The starting design is a nanobody that lies across the β-strands of its target, an alpha-amylase sequence from Bacteroidaceae.

Target: MSENKTVKYHIPEQGIYLYARTSDGKTEMIVLNSTDKEQVLPSQHYNALTQDSKEGTIITTGKKVNFTQNLTIPANRSLIIEF

Starting design: EVQLVESGGGVVQPGGSLRLSCAASGFPFSLAYSYWYRQAAGIERELIASIDRKGSTGYVDSVKGRFTISRDNSENTMYLQMNSLRAEDTGLYYCTALGPDPDDPDEDLLPVYWGQGTLVTVSS

Numbering is sequential along each chain, not an antibody scheme. The binder's CDR3 pairs its backbone with the target strand carrying Asn76 and Ser78, while CDR1, CDR2 and framework residues cover the surface around target Tyr9, Tyr17 and Tyr19. All structures and binding outcomes here are computed, with no experiment behind them. Each round makes replacements in the parent sequence, the best binder so far.

Binder Leu98, in CDR3, rests against target Ser78 and Ile80. Is binding diminished in the Leu98Thr variant?

Prediction: Yes, diminished. No reliable pose emerges, but the shorter, more polar threonine probably covers this largely nonpolar patch less well.

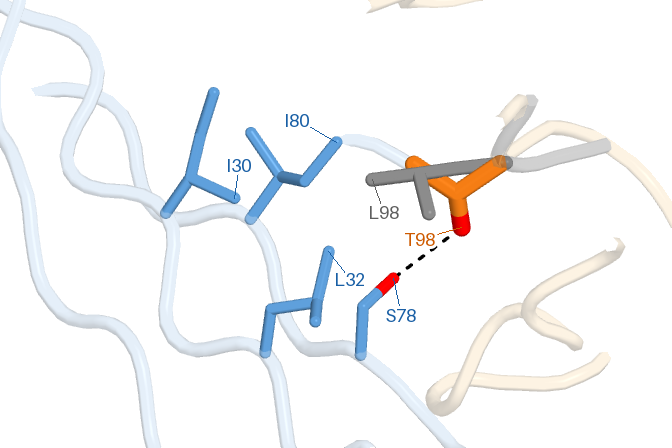
Leu98Thr, with the old side chain gray, the new one orange, and target Ile30, Leu32, Ser78 and Ile80 blue. In every panel, a dashed line is a polar contact in that particular model; the description keeps to bonds found in a majority of the models.

Binder Ser56 makes a backbone hydrogen bond with target Arg21. Binder Leu110 and Val112 provide the strand pairing and lean on target Ile80 and Leu32, respectively. What should we expect of Ser56Asp/Leu110Gln/Val112His?

Prediction: Likely much impaired relative to the parent sequence. The binder cannot be placed with confidence. Polar groups along the paired strand are a plausible cause, though the replacements cannot be separated.

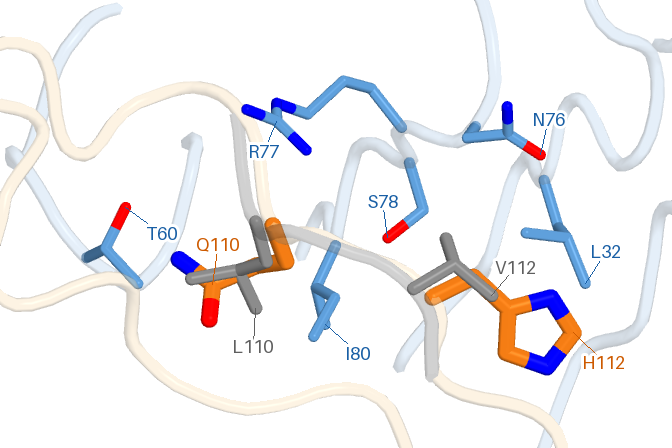
Leu110Gln/Val112His beside target Leu32, Thr60, Asn76, Arg77, Ser78 and Ile80.

Binder Thr57, in CDR2, only grazes target Arg21. Does Thr57Ile compromise binding?

Prediction: No, binding is about the same, and the parent sequence stays. Isoleucine just brushes target Asn4 and Arg21, suggesting a peripheral side chain.

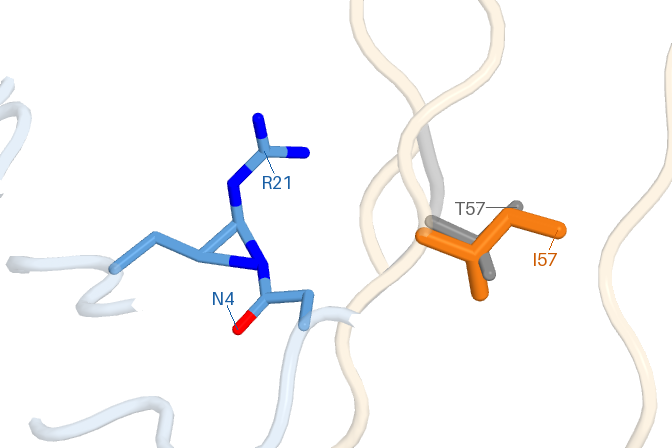
Thr57Ile near target Asn4 and Arg21.

Binder Leu110 lies against target Thr60 and Ile80 and pairs its backbone with Ser78. Is Leu110Asn worse at binding than the parent sequence?

Prediction: Yes, worse, and the pose is uncertain. Asparagine offers the same backbone groups, so the likely loss is leucine's hydrophobic contact.

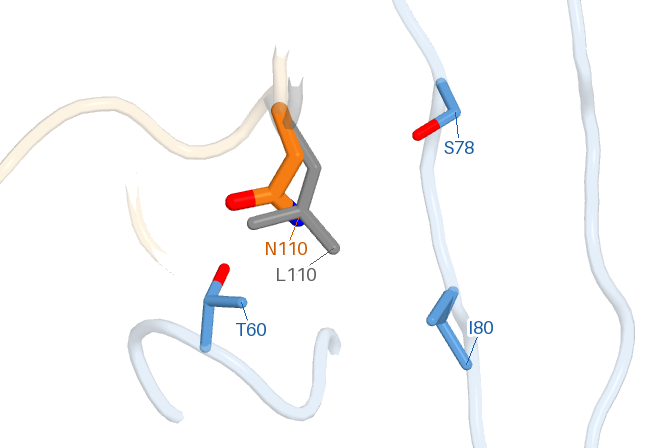
Leu110Asn with target Thr60, Ser78 and Ile80.

Binder Tyr35, in CDR1, sits on target Tyr19 and Ile30. Does Tyr35Trp strengthen or weaken the complex?

Prediction: It weakens it. Tryptophan keeps both contacts and hydrogen-bonds to target Tyr19, but binder Trp114 loses its hydrogen bond to target Ser34. The larger ring may disturb the surrounding fit.

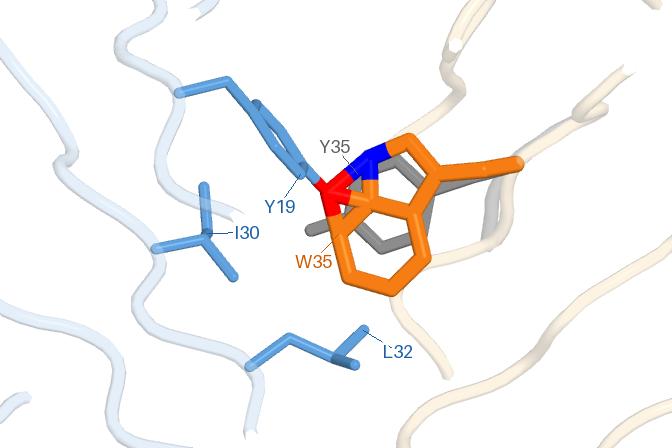
Tyr35Trp with target Tyr19, Ile30 and Leu32.

Binder Pro111, between the strand-pairing residues, presses on target Arg77. Does Pro111Ser tend to improve or spoil binding?

Prediction: It tends to improve it, and Ser111 joins the parent sequence. Serine hardly reaches target Asn76 and Arg77, while binder Asp101 now lies against that arginine. Releasing proline's ring constraint may let the backbone pair more comfortably.

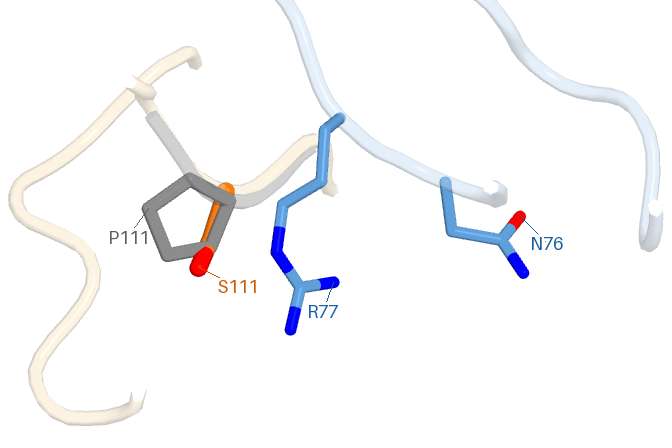
Pro111Ser beside target Asn76 and Arg77.

Binder Tyr33, in CDR1, covers target Ile59 and Ile80. Is binding diminished by Tyr33Phe?

Prediction: No, it is about unchanged, and Tyr33 stays. Phenylalanine covers the same isoleucines, so the hydroxyl appears dispensable.

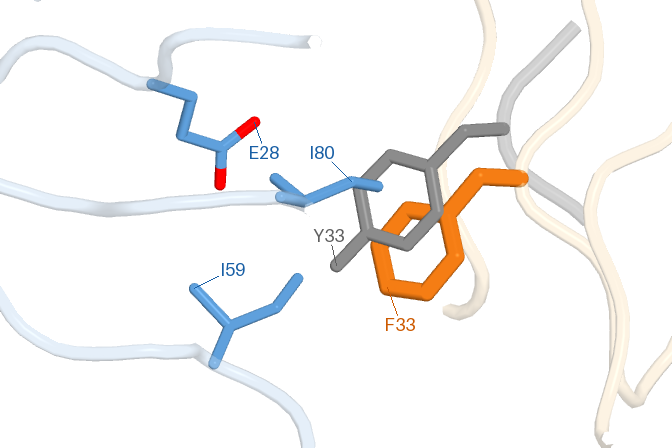
Tyr33Phe with target Glu28, Ile59 and Ile80.

In CDR3, Asp103 skims target Arg77, and Glu107 has a backbone hydrogen bond with target Thr60. Binder Asp108 hydrogen-bonds to target Thr60 and Thr61 and forms a salt bridge with Lys63. How should Asp103Val/Glu107Asn/Asp108Ile fare?

Prediction: Binding is likely severely impaired, with no dependable pose. Losing the polar side chain at 108 is a reasonable suspect, though this round does not isolate it.

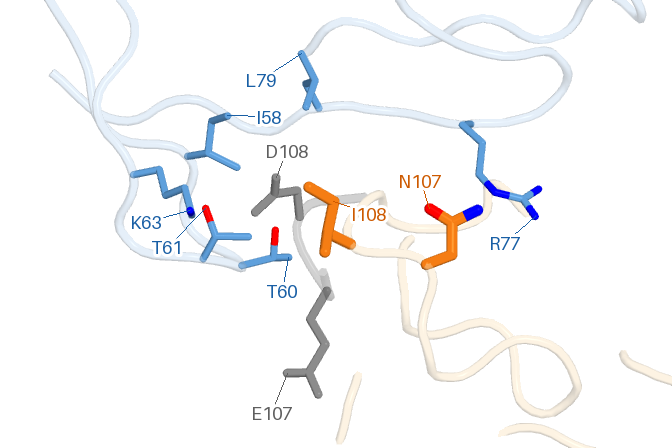
Glu107Asn/Asp108Ile near target Ile58, Thr60, Thr61 and Lys63.

Binder Tyr33 meets target Ile59 and Ile80, while binder Gly58 and Thr96 scarcely reach target Asn4 and Leu32, respectively. Does Tyr33Ile/Gly58Thr/Thr96Val compromise binding?

Prediction: Yes, badly, and the binder's placement is unresolved. Losing the aromatic ring or glycine's flexibility could matter, but no single replacement can be blamed.

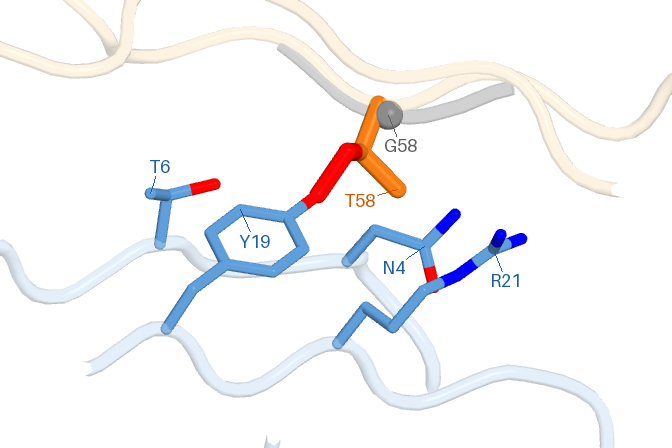
Gly58Thr near target Asn4, Thr6, Tyr19 and Arg21.

Binder Asp106, in CDR3, makes only glancing contact with target Thr61 and Lys63. Is Asp106Thr worse at binding than the parent sequence?

Prediction: No, they are comparable, and Asp106 stays. Threonine is just as loosely engaged, so this charge seems to contribute little.

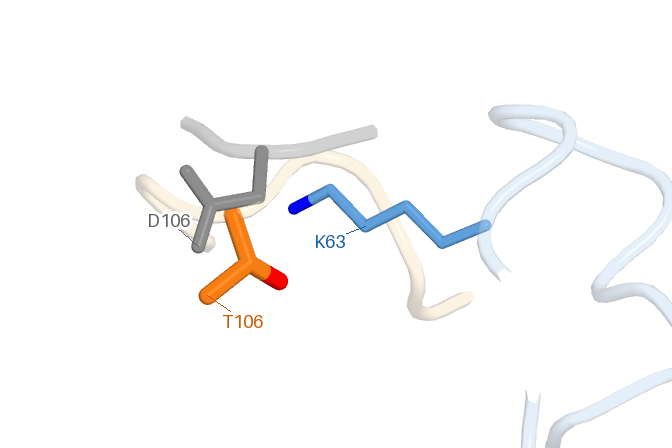
Asp106Thr near target Lys63.

Binder Tyr33 and Leu98 both rest on target Ile80, whereas binder Tyr59 has no lasting target contact. Does Tyr33Arg/Tyr59Leu/Leu98Gln strengthen or weaken the complex?

Prediction: It weakens it greatly. Arg33 gains a salt bridge with target Glu28 but leaves target Ile59, and Gln98 hydrogen-bonds to target Ser78 but leaves Ile80. The new polar bonds may not repay the lost hydrophobic cover, although Tyr59Leu could also contribute.

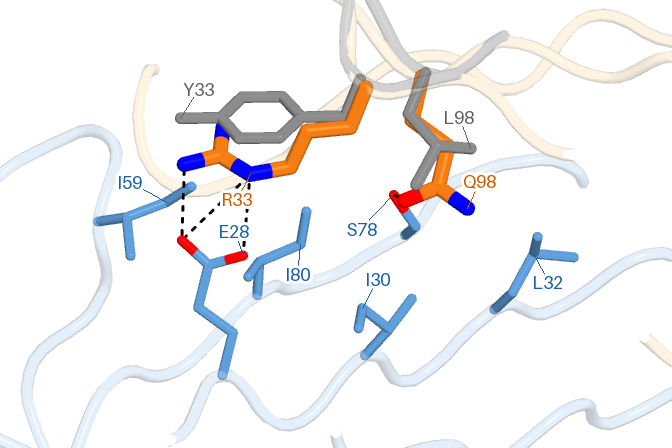
Tyr33Arg/Leu98Gln with target Glu28, Leu32, Ile59, Ser78 and Ile80.

Binder Asp52, in CDR2, forms a salt bridge with target Arg21. In CDR3, Pro100 has no stable partner, and Glu107 has its backbone bond with target Thr60. Does Asp52Asn/Pro100Arg/Glu107Pro tend to improve or spoil binding?

Prediction: It tends to improve it, and all three replacements enter the parent sequence. Pro107 keeps the backbone bond and settles against target Thr61, while Asn52 and Arg100 touch the target only lightly. Framework Tyr37 gains contact with target Tyr9, and binder Glu44 hydrogen-bonds to target Tyr17, though binder Asp101 lets go of target Arg77. Proline may steady the loop, and neutral Asn52 may avoid repulsion from target Glu28, but the credit cannot be divided.

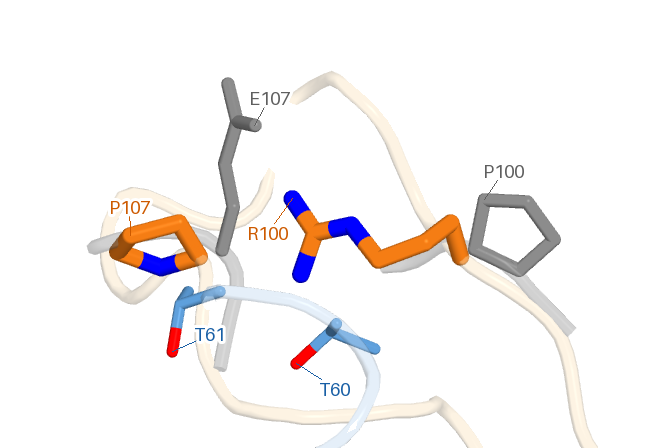
Pro100Arg/Glu107Pro beside target Thr60 and Thr61.

Binder Asp108 touches target Ile58 and holds Thr60, Thr61 and Lys63 through polar bonds. Is binding diminished in the Asp108Leu variant?

Prediction: Yes, sharply, and no trustworthy pose remains. Leucine's side chain forms neither hydrogen bonds nor salt bridges, which probably leaves this polar site unsatisfied.

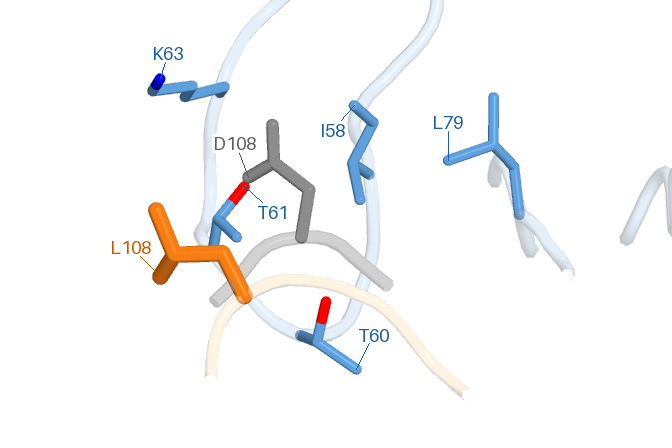
Asp108Leu with target Ile58, Thr60, Thr61 and Lys63.

Binder Ser111 only brushes target Asn76 and Arg77. What should we expect of Ser111Pro in the present parent sequence?

Prediction: Binding is likely much impaired. Proline regains its contact with target Arg77, so local contacts do not explain the drop. As in the earlier round at this position, backbone constraint is a plausible cause.

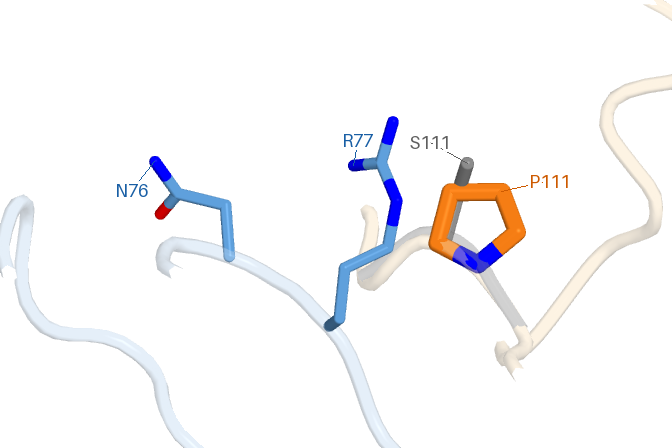
Ser111Pro beside target Asn76 and Arg77.

Binder Asp108 offers both a charge to target Lys63 and a hydrogen bond to target Thr61. Does Asp108Asn compromise binding?

Prediction: No, binding is comparable, and Asp108 stays. Asparagine loses the salt bridge but keeps the hydrogen bonds with target Thr60 and Thr61. Compact shape and hydrogen bonding therefore seem to matter more than charge.

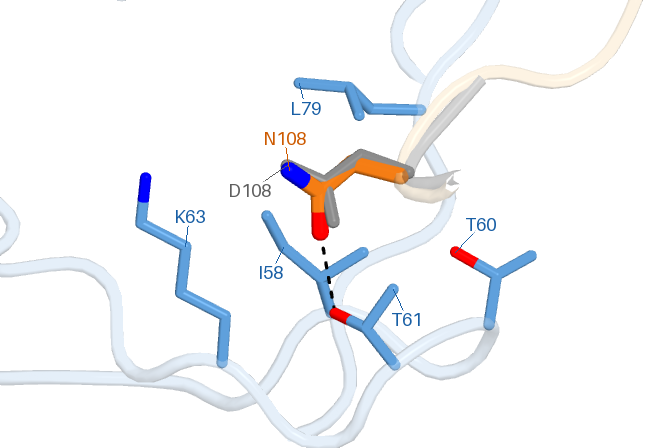
Asp108Asn with target Ile58, Thr60, Thr61 and Lys63.

Binder Leu110 still rests on target Thr60 and Ile80. Is Leu110Phe worse at binding than the parent sequence?

Prediction: No, they are comparable, and Leu110 stays. Phenylalanine preserves the strand pairing and spreads onto target Ile59 and Ser78. Set beside Leu110Asn, this suggests a site that needs a hydrophobic group but gains little from a larger one.

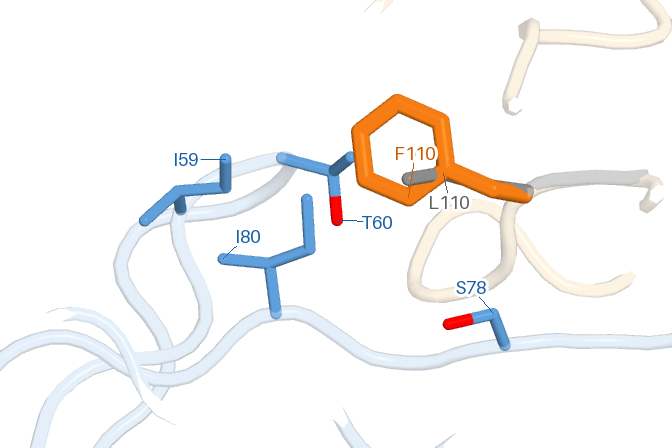
Leu110Phe with target Ile59, Thr60, Ser78 and Ile80.

Binder Asp108 sits among target Ile58, Thr60, Thr61 and Lys63. Does Asp108Tyr strengthen or weaken the complex?

Prediction: It weakens it greatly, leaving the pose in doubt. Tyrosine can hydrogen-bond, but its bulky ring probably carries the hydroxyl beyond the spot that aspartate and asparagine reach.

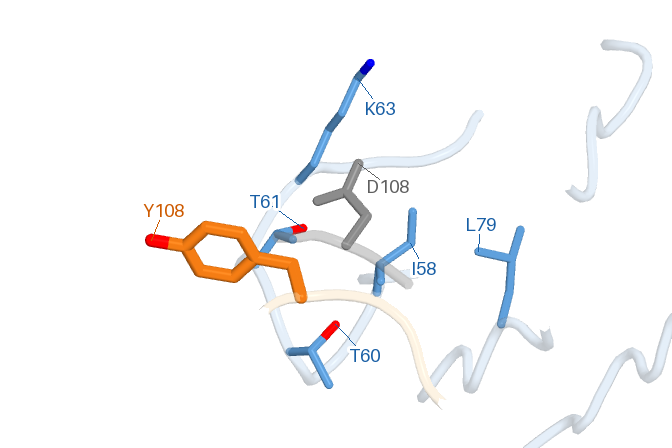
Asp108Tyr with target Ile58, Thr60, Thr61 and Lys63.

The best design overall carries Asp52Asn/Pro100Arg/Glu107Pro/Pro111Ser. It has a confidently modelled interface and is predicted to bind far better than the start.

Final design: EVQLVESGGGVVQPGGSLRLSCAASGFPFSLAYSYWYRQAAGIERELIASINRKGSTGYVDSVKGRFTISRDNSENTMYLQMNSLRAEDTGLYYCTALGRDPDDPDPDLLSVYWGQGTLVTVSS

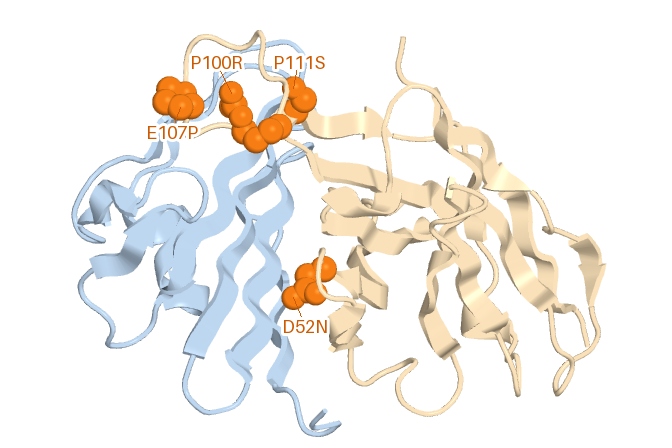
The final complex, with the target pale blue, the binder pale orange, and side chains that differ from the start as orange spheres.

What, then, does this target want? The predictions favor a CDR3 whose backbone at Leu110 and Val112 pairs with target Ser78 and Asn76, with serine rather than proline between them. They favor hydrophobic cover around target Ile80, supplied on the binder by leucine at 98, leucine or phenylalanine at 110, and tyrosine or phenylalanine at 33. Binder position 108 does best with a compact hydrogen-bonding side chain, aspartate or asparagine, facing target Thr61, and position 35 prefers tyrosine to tryptophan. Binder Asn52, Arg100 and Pro107 are supported only as a set, while positions 57 and 106 tolerate the replacements tried. The predictions discourage polar replacements over the hydrophobic patch, a greasy or bulky side chain at 108, and proline at 111.